An exposed β-sheet poses an awkward chemical problem for an antibody. At the site considered here, on the eukaryotic cyclin-dependent kinases regulatory subunit, aromatic and aliphatic side chains lie among histidines and carboxylates. A binder must cover the nonpolar surface without leaving the polar groups deprived of both water and partners.

The target sequence is: MSARQIYYSDKYFDEDFEYRHVMLPKDIAKMVPKNHLMSEAEWRSIGVQQSHGWIHYMKHEPEPHILLFRRKVTGQ

The starting antibody Fv is: VH: QVQLQESGPGLVKPSQTLSLTCSFSGFSINTSAYVYGWIRQPSGKGLEWLAYIIYKGGTKYNPSLKSRLTISKDTSKNQVSLKITSVTAADTAVYFCARGLVDMFEYWGQGTLVTVSS VL: DIQMTQSTSSLSASVGDRVTITCRASQRIDGKVAWYQQKPGKAVKLLIYYTSTLKSGVPSRFSGSGSGTDYTLTISSLQQEDFATYFCQQMLSSPYTFGQGTKLEIK

The predicted pose of the binder on its target:
Amino acid sequence: MSARQIYYSDKYFDEDFEYRHVMLPKDIAKMVPKNHLMSEAEWRSIGVQQSHGWIHYMKHEPEPHILLFRRKVTGQ
Amino acid sequence: QVQLQESGPGLVKPSQTLSLTCSFSGFSINTSAYVYGWIRQPSGKGLEWLAYIIYKGGTKYNPSLKSRLTISKDTSKNQVSLKITSVTAADTAVYFCARGLVDMFEYWGQGTLVTVSS
Amino acid sequence: DIQMTQSTSSLSASVGDRVTITCRASQRIDGKVAWYQQKPGKAVKLLIYYTSTLKSGVPSRFSGSGSGTDYTLTISSLQQEDFATYFCQQMLSSPYTFGQGTKLEIK
């Protein structure tokens, strides 16, 4: 089975936050904790690579391999 | 579980403003992850993306219609709305609302027909 | 604007057939394509996003592939419920345009 790369969506914005989602290949998705949202150290440990300040703030329940991230726009 | 329902006027006269509403059930639109869009389909034709709106009111519009479109949302009523001004027969279509992420529309309503006729 | 072209507007096939529907973008779209199924009187269903990722709950007989400007939706063994119209959509840049659709008909 060939490894798939982690997909990083374009960013989108509202007044308070910038957002992005990250889609995990199946083998990496198995490592996602089922009972809590990941800390920065945790999502870096499974291979997600993005700048500091991104918060895994919500699960996408229909597609749990999709990680929903946001970061404050103000106070960069 | 997540359900979307379009409502609209059915029939609109030319030059008037068309107003459409999408009501959500099973999900609150006061949630920061999703985009809420409108797509239309003239009879026997393809789909045309019109607009989307995100959590805190960021909007995007199809540039070919931008001057005539206004998308808005009312979180207290759990509704997203679209207005199209100065309608013509070319605006006759089935209108769909949808919820998605920035790169896909996951859930769609069944559509509502709007006919522009004198 | 990016145009999406589905060169085949209508396809006839039988249950059990392998069916391929194609979509060509007017420029490179970096795999940012989604595929939808439309049946009369029903809500449109998302099948595939980001070229090849299957939406949860969609049967595994559906698959997607492609790169650059050329993308395909494949149904490996056609079922009775698969007779519908299929649209591609590019999600690279606004306006987020659709192909004109491919109607899949019995026989």

All structures and effects on binding described here are computed estimates, and none has been tested experimentally. Numbering is sequential along each chain and follows no antibody convention. Binder residues are prefixed VH or VL, and unprefixed residues belong to the target. Each mutant is compared with the template, the best design so far, which is initially the starting Fv.

In the mutant VH Ile54→Phe with VL Tyr50→Gly, predicted binding is preserved. In CDR-H2, the phenylalanine keeps the isoleucine's contacts with Tyr12 and Phe13 and exchanges Asp14 for Tyr19. In CDR-L2, glycine gives up the packing against Tyr7 and Met23, while the VH Ala33 backbone loses its hydrogen bonds to Tyr12 and Tyr57. The new aromatic contact may offset these losses, but neither substitution is retained.

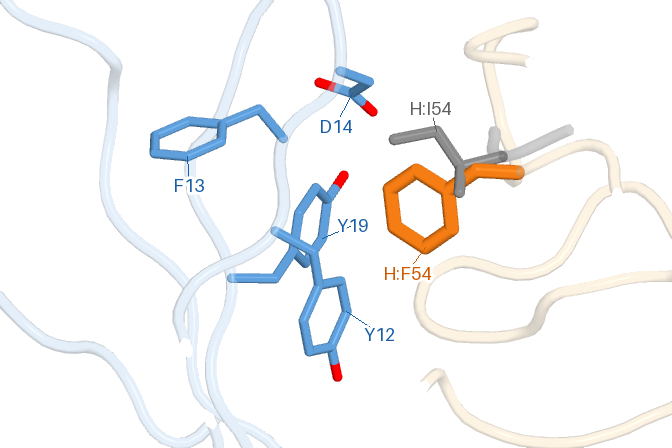
VH Ile54→Phe beside Tyr12, Phe13, Asp14 and Tyr19, with the old side chain gray, the new one orange and target residues blue. These views use one predicted model apiece and draw its polar contacts as dashes; the discussion ignores those that don't recur across predictions.

For VH Lys56→Arg with VL Ser56→Arg, the predicted outcome is no change in affinity. The CDR-H2 arginine conserves the salt bridge to Asp16. The CDR-L2 arginine keeps its backbone bond to Glu63 and reaches the main chain of Glu61 and Pro62, but neighbouring VL Lys55 loses its salt bridge to Glu63. Polar contacts appear merely to be traded, and the template stands.

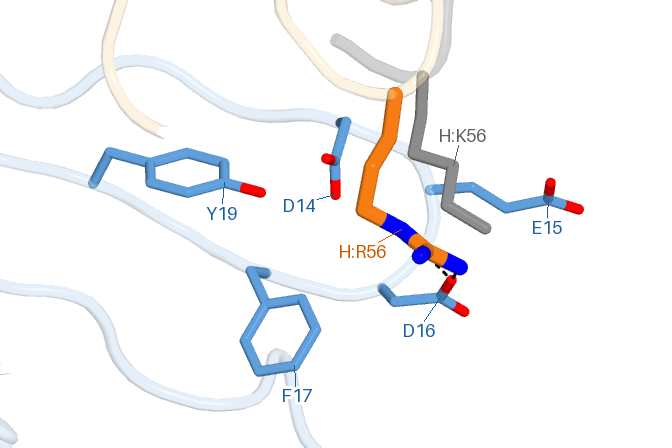
VH Lys56→Arg near Asp14, Asp16 and Phe17.

When VH Tyr107→His and VL Ser56→Thr are introduced into the template, modelled binding holds steady. The CDR-H3 tyrosine only grazes Pro62, so little is forfeited when histidine finds no lasting contact. Threonine retains serine's backbone bond to Glu63 and also hydrogen-bonds to it through the side chain. Neither is adopted.

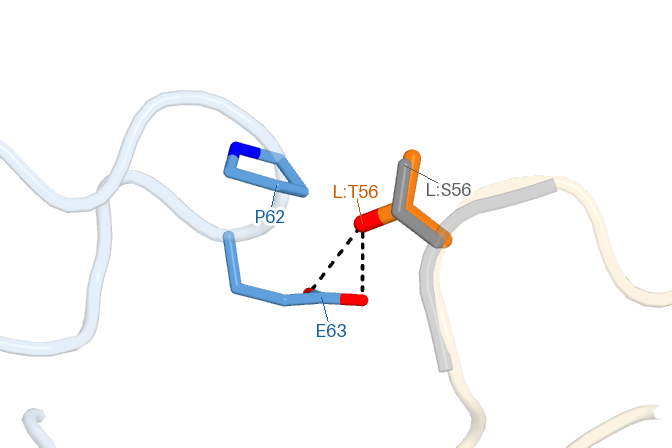
VL Ser56→Thr beside Pro62 and Glu63.

Set against the template, the mutant VL Tyr49→Phe with VL Leu54→Arg is indistinguishable in computed binding and is not kept. Without its hydroxyl, the framework ring loses the hydrogen bond to His65 and contact with Glu63, yet still covers Met23 and Ile66, suggesting that the bond is dispensable. The CDR-L2 leucine is marginal to Glu63, and arginine engages nothing consistently.

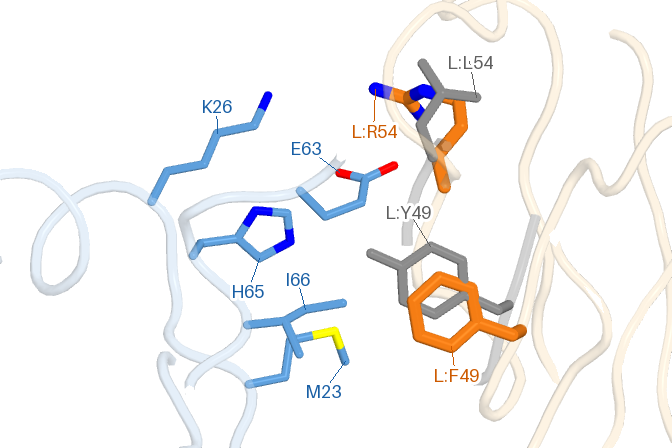
VL Tyr49→Phe and VL Leu54→Arg with Met23, Glu63, His65 and Ile66.

The mutant VH Ser32→Asp with VH Lys56→Arg is expected to keep the template's affinity. The CDR-H1 serine scarcely reaches the target, whereas aspartate lies against Tyr57 and pairs with Arg70. Arginine again maintains the bridge to Asp16. The added ion pair may only repay the cost of desolvating its charges, and the template is unchanged.

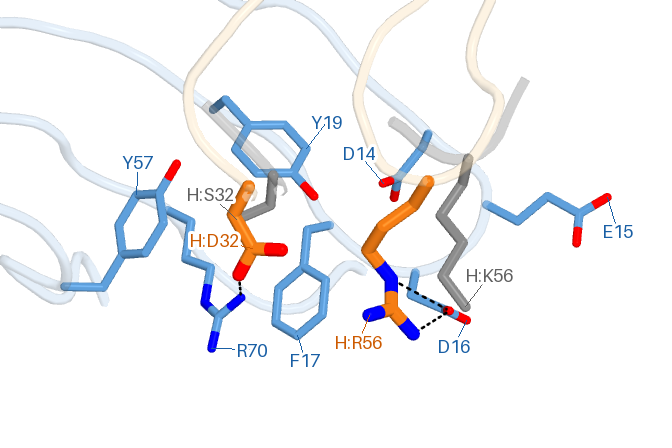
VH Ser32→Asp and VH Lys56→Arg with Asp14, Asp16, Tyr57 and Arg70.

In the mutant VH Lys56→Gln with VH Leu101→Thr, predicted binding is diminished, and the pair is discarded. Glutamine removes the charge facing Asp16, and threonine shortens the CDR-H3 side chain that rests on His21 and Ile66. Poorer nonpolar coverage is a plausible cause, but the complex cannot be modelled reliably, and the two effects are not separable.

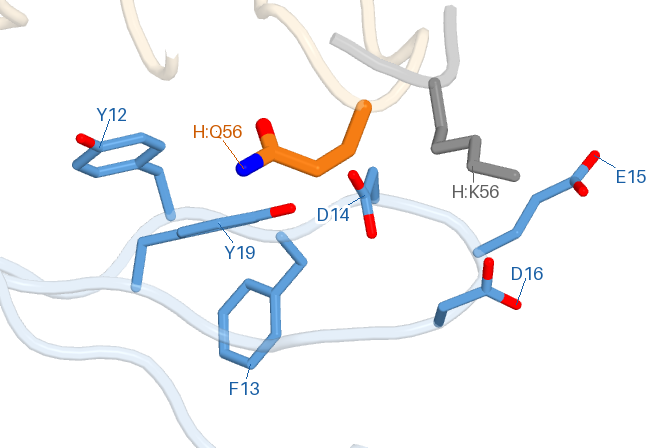
VH Lys56→Gln, laid onto the template's pose, near Asp14 and Asp16.

For VH Ile54→Lys with VH Val102→Leu, the prediction is unchanged affinity. Lysine replaces packing against Tyr12, Phe13 and Asp14 with a hydrogen bond to the Phe13 backbone, while the CDR-H3 leucine meets Tyr12 as valine does. Elsewhere, VL Tyr50 gains a bond to His21 and VL Thr53 reaches Met23, but VH Ala33 loses its bond to Tyr12. These exchanges seem to balance, and the template remains.

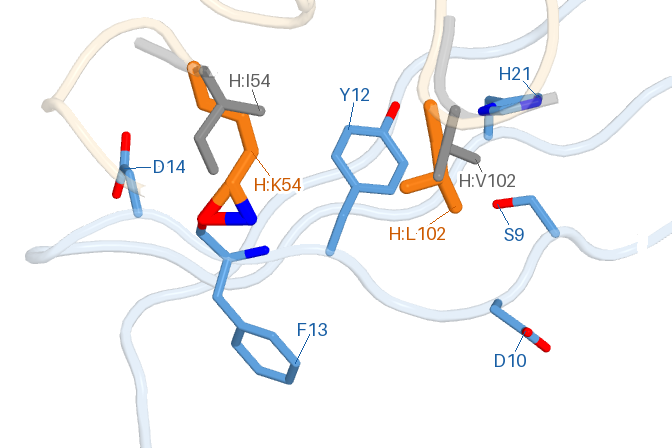
VH Ile54→Lys and VH Val102→Leu around Tyr12, Phe13 and Asp14.

When VH Lys56→Asn and VL Tyr49→Asn are introduced, computed binding stays level. The VH asparagine hydrogen-bonds to Asp14 in place of the Asp16 salt bridge, and the VL asparagine retains only Met23. VL Lys32 also loses its bridge to Asp10, while VH Leu101 gains Leu68. Although not carried forward, this mutant suggests that VH position 56 needs no charge, which casts suspicion on the threonine in the earlier loss.

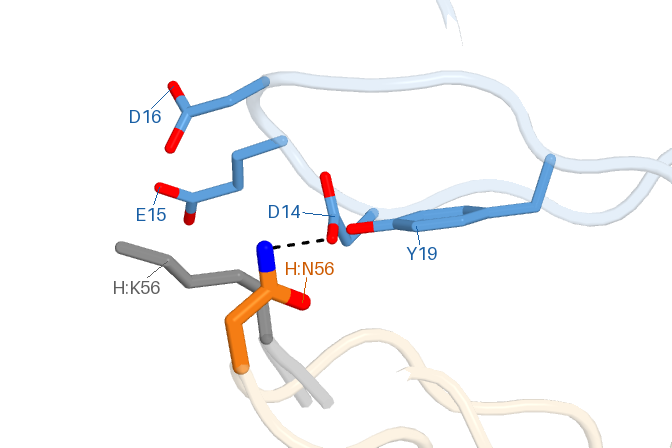
VH Lys56→Asn beside Asp14 and Asp16.

Compared with the template, the mutant VH Ser32→Glu with VL Lys32→Phe is inferior in predicted binding and is set aside. Phenylalanine cannot reproduce the CDR-L1 lysine's salt bridge to Asp10, but the preceding mutant loses that bridge without penalty. The bulky ring, or a glutamate too long for the space that accepts aspartate, may be responsible; no dependable pose is available to decide.

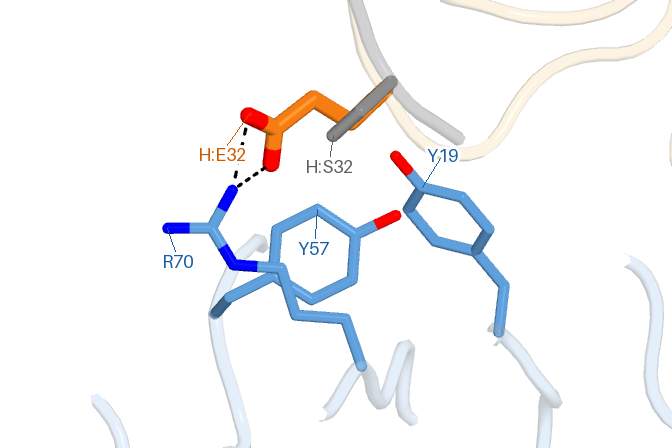
VH Ser32→Glu near Tyr19, Tyr57 and Arg70.

The mutant VH Tyr107→Val with VL Tyr50→Val is expected to match the template's affinity, and does not replace it. The VH valine loses only a glancing contact with Pro62. The VL valine still covers Tyr7 and Met23, and VL Lys32 gains a hydrogen bond to Tyr7, so a small nonpolar group apparently suffices here.

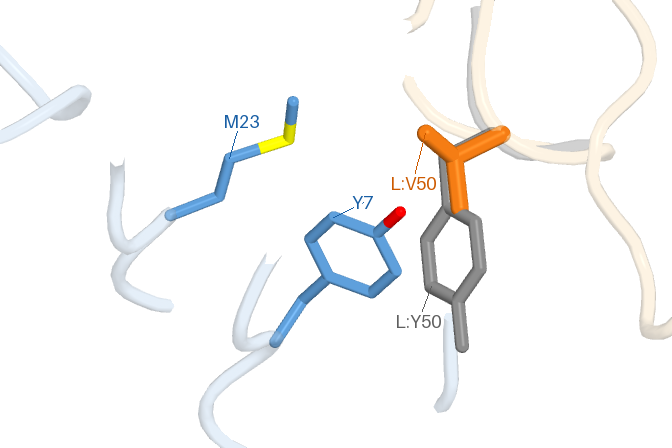
VL Tyr50→Val against Tyr7 and Met23.

In the mutant VH Leu101→Tyr with VL Thr53→Trp, predicted binding is enhanced. Tyrosine keeps His21 and Ile66, extends to His60 and Leu68, and hydrogen-bonds to His60. In CDR-L2, where threonine hardly reaches His65, tryptophan spreads across Met23, Leu24, Pro25 and His65. VL Tyr96 takes over from VL Lys32 at Asp10, and CDR-H1 loses some contact with Tyr57 and Met58. Broader burial by the rings probably outweighs those losses, and both substitutions enter the template.

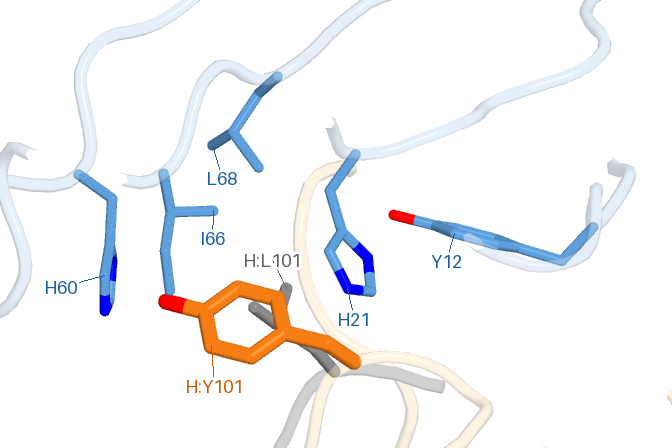
VH Leu101→Tyr among His21, His60, Ile66 and Leu68.

For VH Asp103→Arg with VL Trp53→Leu, the predicted outcome is a large loss of affinity. A long cation replaces the CDR-H3 carboxylate that hydrogen-bonds to Tyr7, and leucine offers less surface than the indole spanning Met23 to Pro25 and His65. Either could be damaging, but the new contacts cannot be placed with confidence. The template is retained.

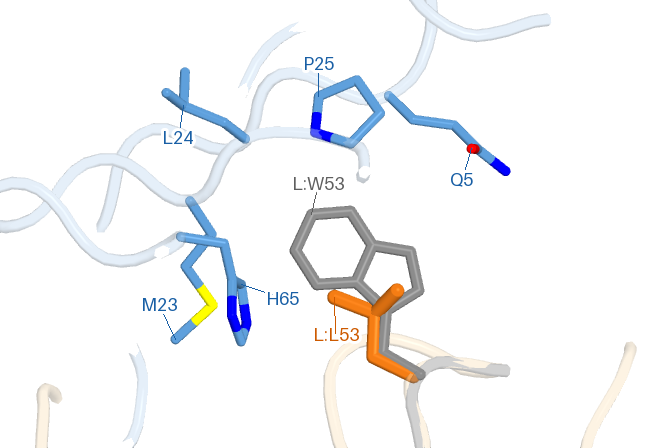
VL Trp53→Leu, laid onto the template's pose, with Met23, Leu24, Pro25 and His65.

When VH Val35→Leu and VL Tyr50→Arg are introduced, modelled binding declines, and neither is kept. In the template, the CDR-H1 valine touches Tyr12 and the tyrosine lies on Tyr7 and Met23. Since mutants with glycine or valine at VL position 50 are tolerated, an ill-placed charge or crowding at Tyr12 is likelier than loss of the ring, although no trustworthy structure confirms this.

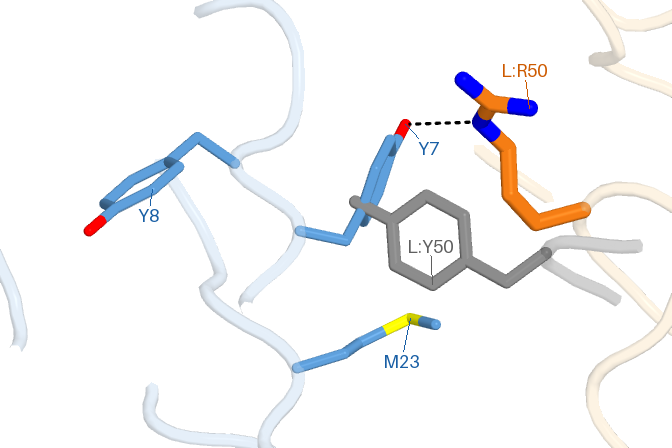
VL Tyr50→Arg near Tyr7, Tyr8 and Met23.

Set against the template, the mutant VH Gly58→Ser with VH Tyr101→Leu is equivalent in computed binding. The CDR-H2 serine, like glycine, only brushes Phe13. Leucine relinquishes His60 and Leu68, while other contacts shift, with VL Lys32 regaining Asp10 and VL Trp53 reaching Arg4. This reversion suggests that the tryptophan supplies much of the earlier gain, though the accompanying serine prevents a clean test. The template keeps VH Gly58 and VH Tyr101.

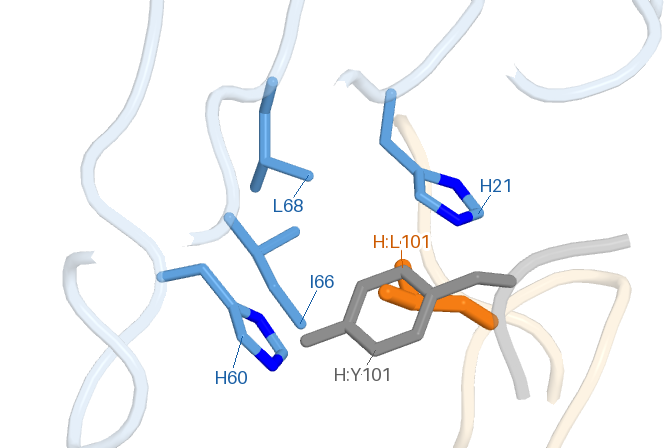
VH Tyr101→Leu with His21, His60, Ile66 and Leu68.

The mutant VH Glu106→Asn with VL Ser52→Asp is expected to gain affinity. In the template, the CDR-H3 glutamate sits close to the like charge of Glu63. With neutral asparagine there, VH Tyr101 contacts and hydrogen-bonds to Glu63, although VH Tyr34 loses its bond to His60 and some packing on Tyr12 and Phe13 disappears. Neither residue at VL position 52 holds a target contact, so relief of repulsion is the simpler, unproven explanation. Both substitutions are carried forward.

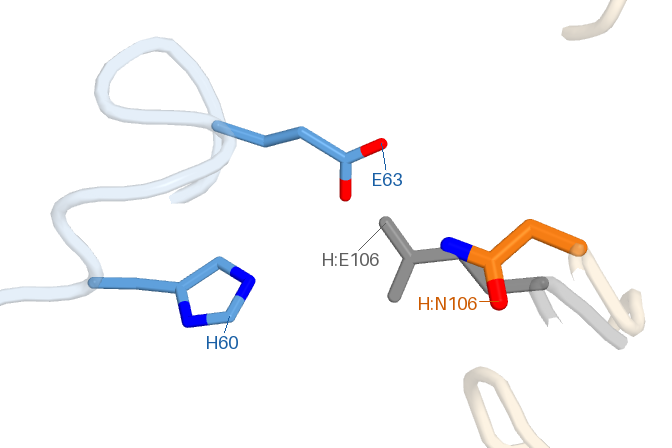
VH Glu106→Asn near His60 and Glu63.

In the mutant VH Tyr52→Lys with VL Ser93→Asn, predicted binding is sharply diminished, and the template stands. The CDR-H2 tyrosine and CDR-L3 serine merely skim Tyr12 and Asp10, respectively, and the mutant yields no reliable pose. The contacts do not explain so large a loss; the tyrosine may support the antibody's own loops.

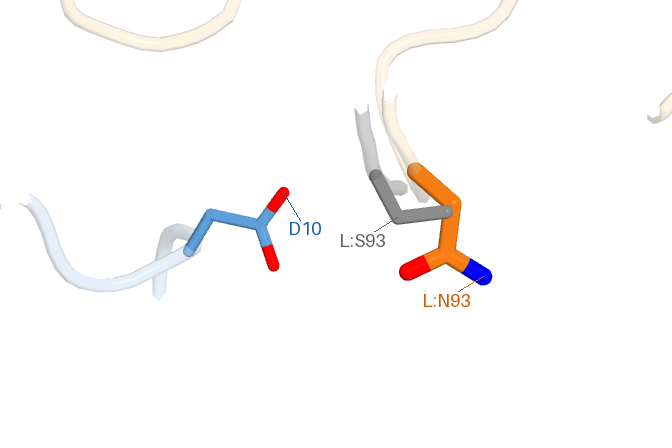
VL Ser93→Asn beside Asp10.

For VH Thr31→Asp with VH Met104→Phe, the predicted outcome is a large gain of affinity. Neither original residue steadily engages the target in this template, nor does the CDR-H1 aspartate, but the CDR-H3 phenylalanine reaches Ile66. In addition, VH Ala33 and VH Tyr55 settle against Tyr57, and the VH Ala33 backbone bonds to His60. The rigid ring may fill nonpolar space while either substitution repositions the loops. Their shares are unresolved, and both join the template.

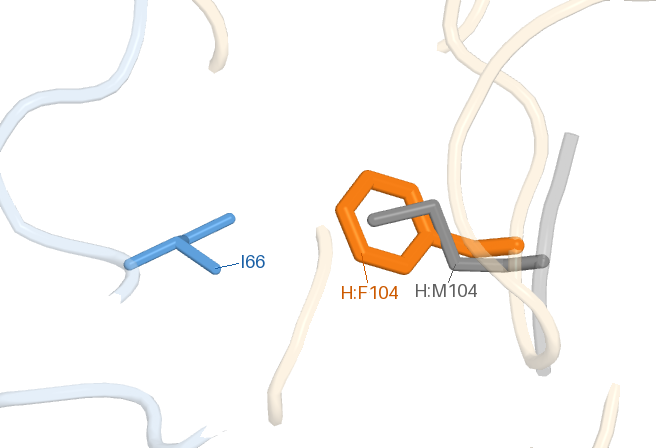
VH Met104→Phe beside Ile66.

When VH Ala33→Leu and VH Tyr55→Pro are introduced, computed binding declines. Leucine keeps Met58 and touches His60 and Leu68, but loses Tyr57 and the backbone bond to His60, while VH Tyr101 loses Leu68. Proline abandons the CDR-H2 tyrosine's packing against Tyr57 and Met58. Uncovering this target loop probably costs more than the larger leucine returns, and the pair is rejected.

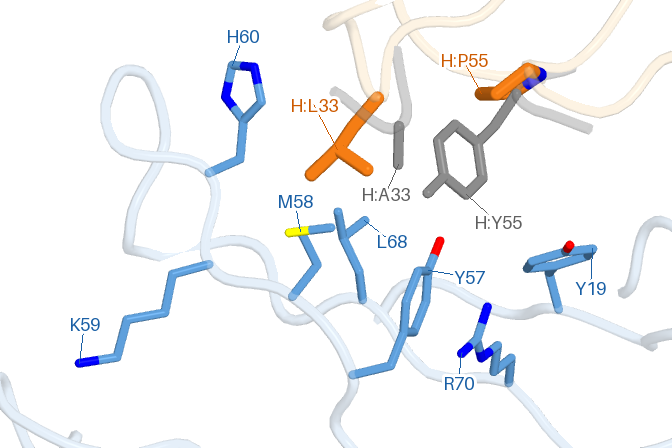
VH Ala33→Leu and VH Tyr55→Pro with Tyr57, Met58, His60 and Leu68.

The best design therefore carries VH Thr31→Asp, VH Leu101→Tyr, VH Met104→Phe, VH Glu106→Asn, VL Ser52→Asp and VL Thr53→Trp. Its interface is modelled with confidence, and it is predicted to bind far better than the starting Fv.

Its sequence is: VH: QVQLQESGPGLVKPSQTLSLTCSFSGFSINDSAYVYGWIRQPSGKGLEWLAYIIYKGGTKYNPSLKSRLTISKDTSKNQVSLKITSVTAADTAVYFCARGYVDFFNYWGQGTLVTVSS VL: DIQMTQSTSSLSASVGDRVTITCRASQRIDGKVAWYQQKPGKAVKLLIYYTDWLKSGVPSRFSGSGSGTDYTLTISSLQQEDFATYFCQQMLSSPYTFGQGTKLEIK

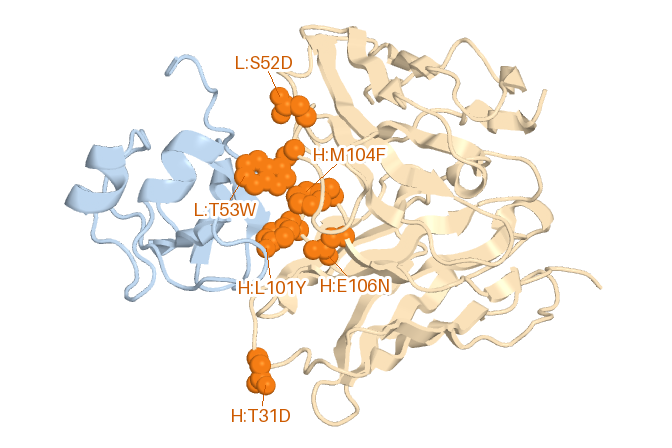
The final complex, with the target pale blue, the binder pale orange and side chains that differ from the start as orange spheres.

For this target, the predictions favor broad aromatic coverage of the sheet and adjoining loops: tryptophan at VL 53 over Met23, Pro25 and His65, phenylalanine at VH 104 against Ile66, and tyrosine or leucine at VH 101 over His21 and Ile66. They also favor a small residue at VH 33 and an aromatic one at VH 55 along Tyr57 and Met58, a neutral polar residue at VH 106 beside Glu63, and retention of VH Asp103 near His21 and Tyr7. VH Asp31 and VL Asp52 accompany the gains without steady target contacts, and extra polar bonds at the periphery bring no evident benefit. The changes to avoid, each implicated only as part of a pair, are chiefly positive charges at VH 52, VH 103 and VL 50, a small polar residue at VH 101, and removal of the rings at VH 55 and VL 53.